# Side-chain swaps in a minibinder against PhaC PHA synthase

The target was PhaC PHA synthase from Fusobacteriaceae.

Target sequence: MNLKLLAAGAVLASTVSFGAVKPAQFSVLPGVQFGATKYDSVANFSFNLLGAENQNVSGLDVSLVGYRQVNGNFSGFHVALFGLEAFRVNGNMNGVSLALWNDVHGNLNGGTIGVVNTTDGNSVFNLGGVNITKGEATVQLGFVNYAETTKGLQFGFVNATRDLEGVQVGLVNYAANGVLPVLPIVNFRKSF

Starting binder: VKLNDDGPPTEEDEIILGLIAFPLKLFFPDEVVEEFLNVVFNGRDDEEFEKFFFKFAFYFPNL

Folding the sequences together gives this model.
């Protein structure tokens, strides 16, 4: 009896949508959004003046400046037309983003282009000034590059990794697992 | 500031953080670089990240 009430409560909570999937959005700033709310996901298109907040976002996402928050996953293409934007994804990202600071808390399967590119999970491609991946990175092109594991290429002025399984190219290259931990110009994995 | 959650910072962590910080400190004040690394590696809630981002972005025009 109490288990049936708990099960009914759990079913009601799971079926009470905290948001819906909307095809399109026009946003002035986070919290002033038209077509969707911060509790909604956007499937096809969002145009943001000073940013927006949504759950999952997919398709084409175009901002001018400001702060773009994705609380779930992002799939598709994001661009900040005037560049001065933080683009933050708390889940996984599949696609491409151009912003000043691209911050992905899950895995990045795609690319980020910006002045700062940070990924908490694994990343595939970063192009920017500072590229930081806390997991496994495949390609980092920038001025300062850090990854926990480098599976492919770090190309930059300073490149640092704890576990080099690929190649570093730069003036200062540090690999904690390297034969020579600090090598100028080129560093590569200890063994094949 | 630490690069991973496995206890106190290691010698490798200090080397890596120094290598990241040194080129950035050539262009920015030490306190800005230290706050940046703290935000990136230690994590902050969404509100603290947003505050830092707009502070950080505004700082560039004043350099």

All structures and outcomes here are model predictions, untested by experiment.

## Step 1: V40T

In the starting binder, the first reference, V40 of helix 2 rested against target W101, T118 and I132. As I read the prediction, V40T was a non-event for binding. Threonine kept only I132 and a backbone hydrogen bond to target K134, but its similar shape apparently sufficed.

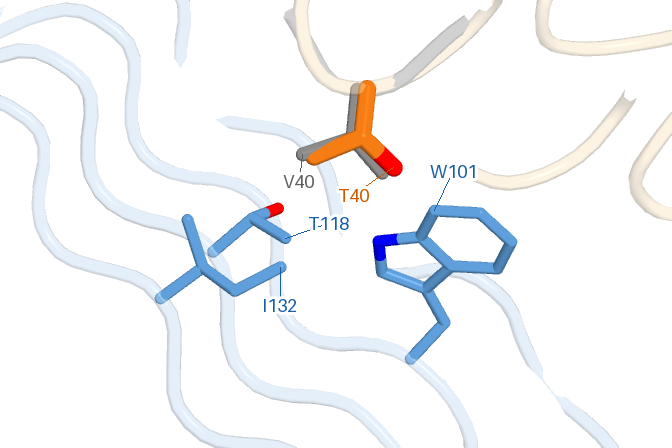
V40T beside target W101, T118 and I132, with the old side chain gray, the new one orange and target residues blue. Each close-up shows one of several predicted models, with close polar atoms joined by dashes; a bond that most other predictions lack is treated as absent in the text.

## Step 2: I16G

Binder I16, in helix 1, lay against target Y146 and Y174. According to the model, I16G likely diminished binding. Glycine only grazed those rings, suggesting that they need a side chain to cover them; it may also have loosened the helix.

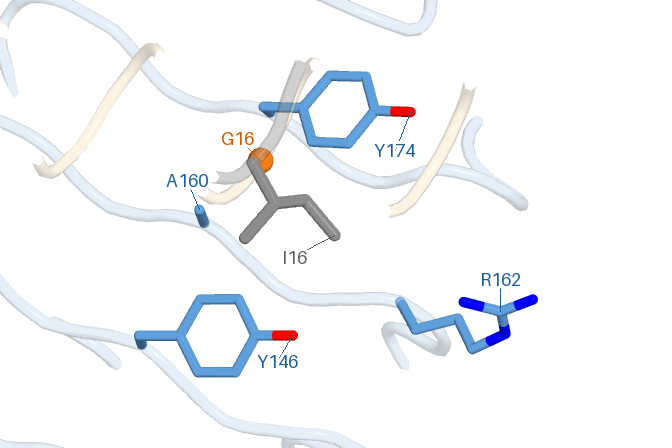
I16G near target Y146, A160, R162 and Y174.

## Step 3: T10D, E12F and D13Q

Binder loop residue T10 brushed target R162, while E12 and D13 in helix 1 formed salt bridges with it. The computed binding call for these swaps was a loss. F12 lay against target T161, R162, Y174 and A176, but D10 and Q13 made no lasting contact. Losing the charge pairing plausibly hurt, though no swap was isolated.

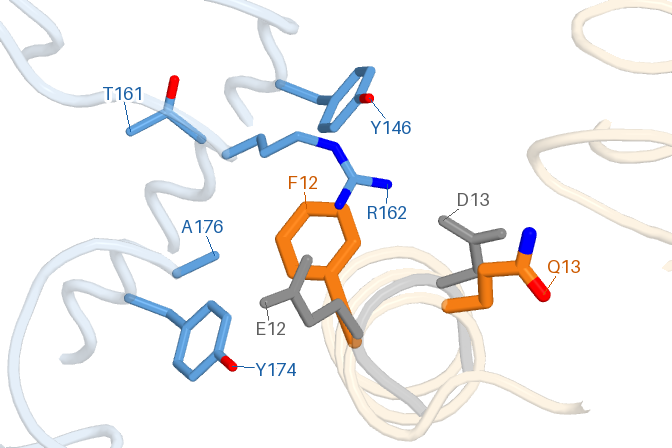
E12F and D13Q near target R162, Y174 and A176.

## Step 4: L24Q, V40F and F56L

Binder L24 in helix 1 touched target V130, V40 met W101, T118 and I132, and F56 in helix 3 had no regular partner. Relative to the reference, the trio seemed to strongly disfavor predicted complex formation. The model could not place the binder reliably. Buried polarity at 24 or crowding at 40 might be responsible, but the effects cannot be separated.

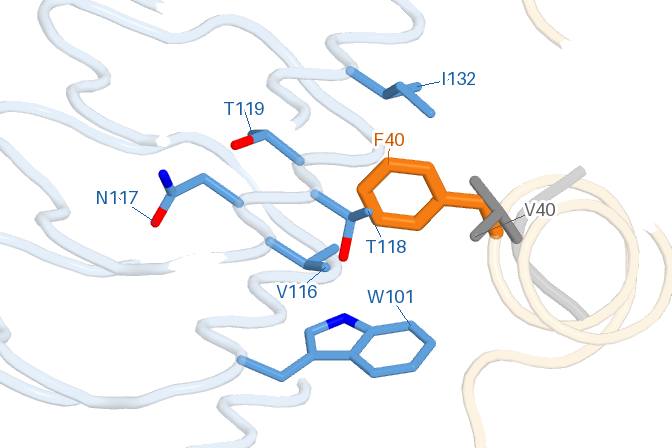
V40F laid onto the earlier design's pose, near target W101, V116, T118 and I132.

## Step 5: F49L

Binder F49, in helix 3, spanned target Y67, A86, R88, W101 and D103. Predicted affinity after F49L was reduced. Leucine no longer reached Y67 or A86, so this patch probably suits a broad ring.

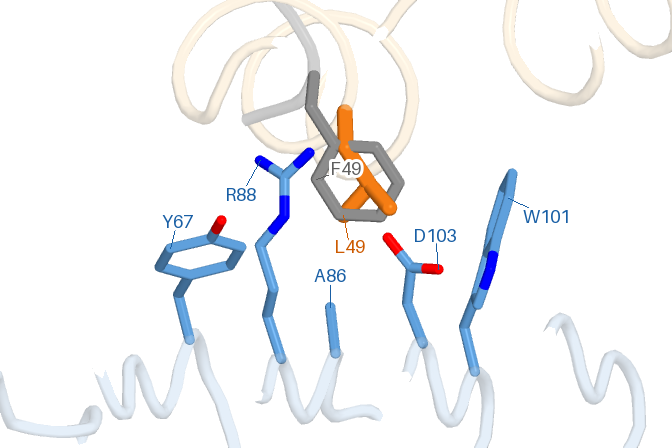
F49L among target Y67, A86, R88, W101 and D103.

## Step 6: I16L

This swap replaced the binder isoleucine covering target Y146 and Y174. To my eye, I16L made little difference to modelled binding. Leucine kept both tyrosines and added target A160, T161 and R162, while binder I20 lost target V144. Given the glycine result, hydrophobic bulk seemed to matter more than branching.

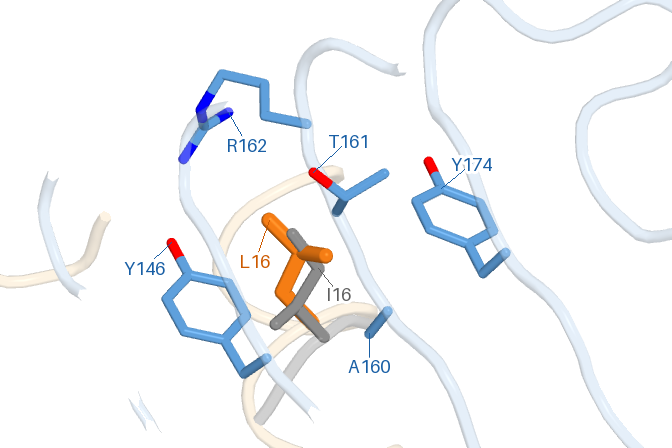
I16L near target Y146, A160, T161, R162 and Y174.

## Step 7: I20K

Binder I20, in helix 1, sat against target V144 and Y146. From what the model said, I20K likely diminished binding sharply. No dependable bound arrangement emerged, perhaps because burying a charge on this hydrophobic patch is costly.

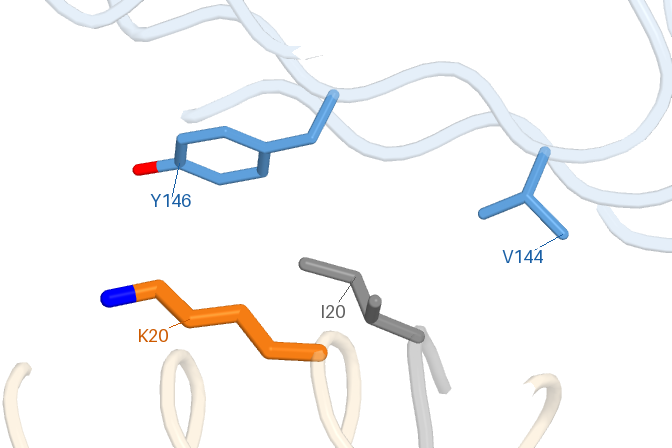
I20K beside target V144 and Y146.

## Step 8: I20L

The same isoleucine over target V144 and Y146 next became leucine. The predicted binding call was essentially no change. Leucine held both contacts, consistent with a need for nonpolar character more than an exact shape. The starting design remained the reference.

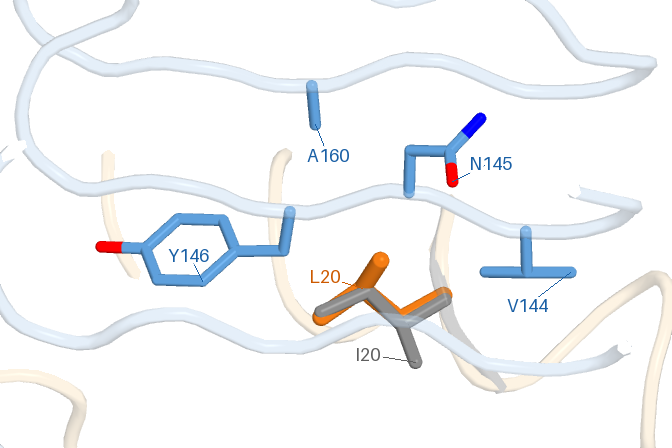
I20L near target V144, N145, Y146 and A160.

## Step 9: E50P

Binder E50, early in helix 3, leaned on target Y67. Against the reference, E50P was predicted to favor complex formation, and it was carried forward. Proline kept Y67, binder I16 gained target A160, and the backbone hydrogen bond to target K134 passed from binder V40 to F41. Proline is often tolerated near a helix's start, and its nonpolar ring may suit tyrosine better than glutamate does.

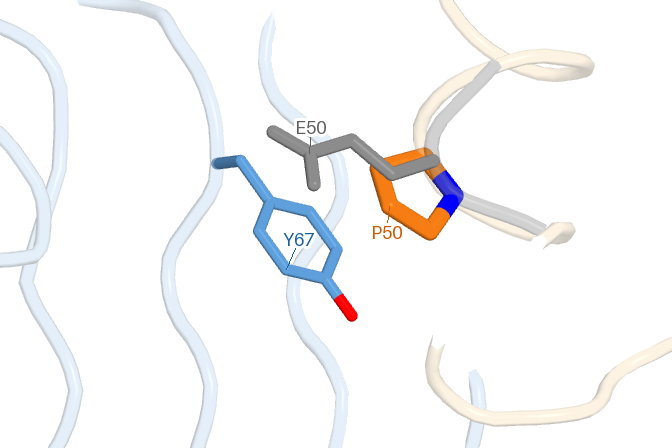
E50P beside target Y67.

## Step 10: P61L

Binder P61, late in helix 3, had no persistent target contact. Expected affinity after P61L improved, making this the reference. Leucine reached target L84, and binder F60 gained target L100. The swap probably extended the hydrophobic interface, and removing proline may have steadied the helix's end.

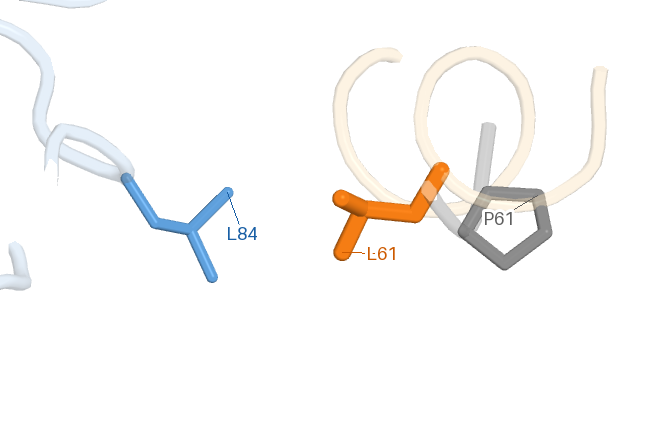
P61L beside target L84.

## Step 11: I15A

Binder I15, in helix 1, touched target Y174. The way I saw it, I15A was a loss for predicted binding. Alanine lost that contact, probably being too short, and a new hydrogen bond from binder E12 to Y174 apparently did not compensate.

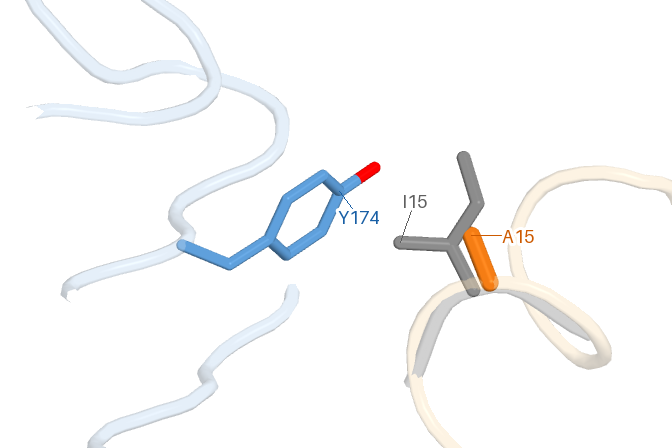
I15A beside target Y174.

## Step 12: R44H

Binder loop residue R44 formed salt bridges with target D103 and D120 and hydrogen bonds with H105 and R88, but lay near positively charged K134. By the model's account, R44H likely enhanced binding, and it joined the reference. Histidine retained only the backbone hydrogen bond to R88, while binder F36 gained target I132. Relief of charge repulsion may have outweighed the lost salt bridges, though the contacts do not settle this.

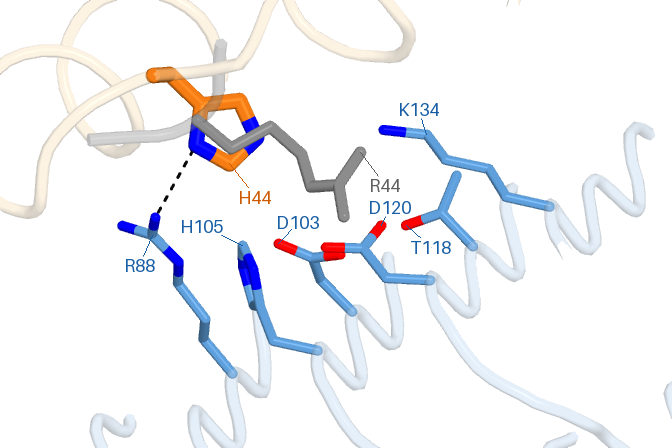
R44H near target R88, D103, H105, D120 and K134.

## Step 13: P9E, I15K and F22S

Binder I15 touched target Y174, whereas loop residue P9 and F22 of helix 1 had no stable target partners. The modelled binding call was a gain, and all three swaps were kept. Lysine still lay against Y174, presumably through its hydrocarbon stem, and binder V1 gained packing and a backbone hydrogen bond with target Y146. No single swap can be credited.

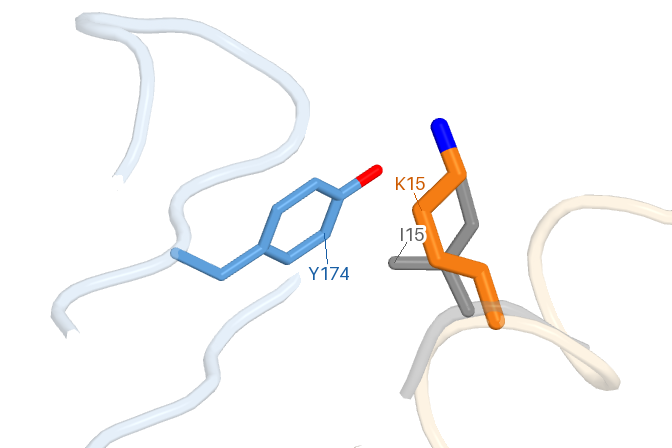
I15K beside target Y174.

## Step 14: K15Y

The binder's new K15 rested on target Y174. Relative to the reference, K15Y seemed to leave computed complex formation about the same, so lysine stayed. Tyrosine also met Y174. Across isoleucine, alanine, lysine and tyrosine, reaching that ring appeared to be the requirement.

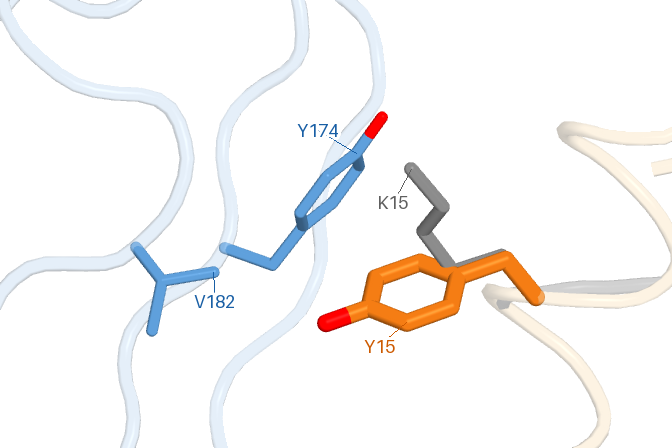
K15Y near target Y174 and V182.

## Step 15: I20L, H44N and F49M

Binder I20 covered target V144 and Y146, H44 now only skimmed R88, and F49 met Y67, A86, R88 and W101. Predicted affinity after these swaps was greatly reduced. L20 kept its partners and N44 hydrogen-bonded to R88, but M49 lost Y67. Since I20L alone had been neutral earlier, suspicion fell on the other swaps, with F49M echoing F49L, though neither was isolated.

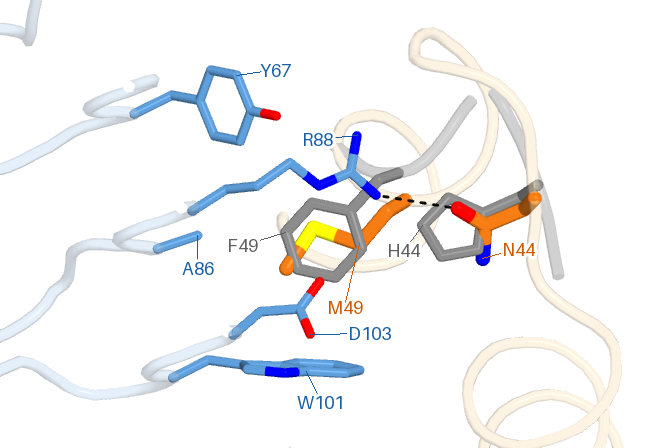
F49M and H44N near target Y67, A86, R88 and W101.

## Step 16: E12Q

Binder E12 formed a salt bridge with target R162 and a hydrogen bond with Y174. In my reading, E12Q was a non-event for predicted binding, and it was not kept. Glutamine hydrogen-bonded to R162 and touched target A176. With binder D13 still present, a neutral polar partner was apparently enough.

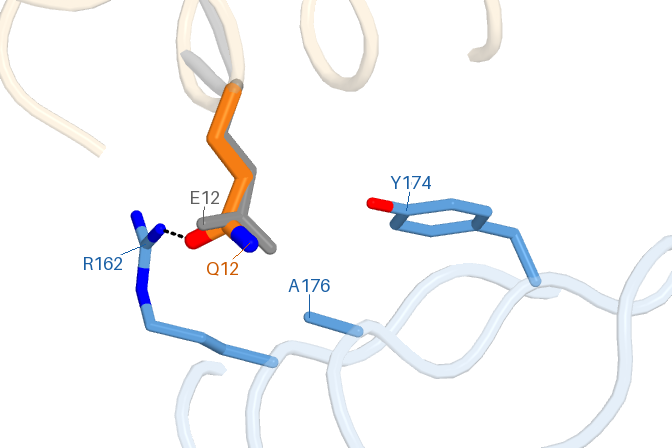
E12Q near target R162, Y174 and A176.

## The design with P9E, I15K, F22S, R44H, E50P and P61L

The best design was the reference from step 13, predicted to bind far better than the start, with a confidently modelled interface.

Final binder: VKLNDDGPETEEDEKILGLIASPLKLFFPDEVVEEFLNVVFNGHDDEEFPKFFFKFAFYFLNL

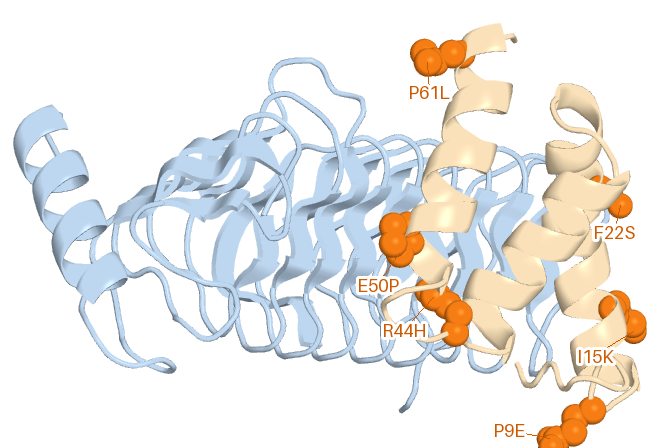
The final complex, with the target pale blue, the binder pale orange and side chains differing from the start as orange spheres.

## What this target wants from a binder

The predictions favored broad hydrophobic coverage of the target's strands. In binder helix 1, that meant isoleucine or leucine at 16 and 20, over target V144, Y146 and Y174, and a side chain at 15 long enough to reach Y174. In helix 2, valine or threonine suited position 40, beside target I132. Helix 3 did best with phenylalanine at 49 and proline at 50, both on target Y67, and leucine at 61 on target L84. Binder F36, F52 and F53 also surrounded target W101, but were never varied.

Among polar contacts, the predictions favored keeping acidic or hydrogen-bonding partners for target R162 at binder 12 and 13, and histidine over arginine at 44. They disfavored trimming 15 or 16 to very small residues, placing lysine at 20, and giving up the ring at 49. A polar residue at 24 and a bulky one at 40 remain suspect, having been tried only within one combination.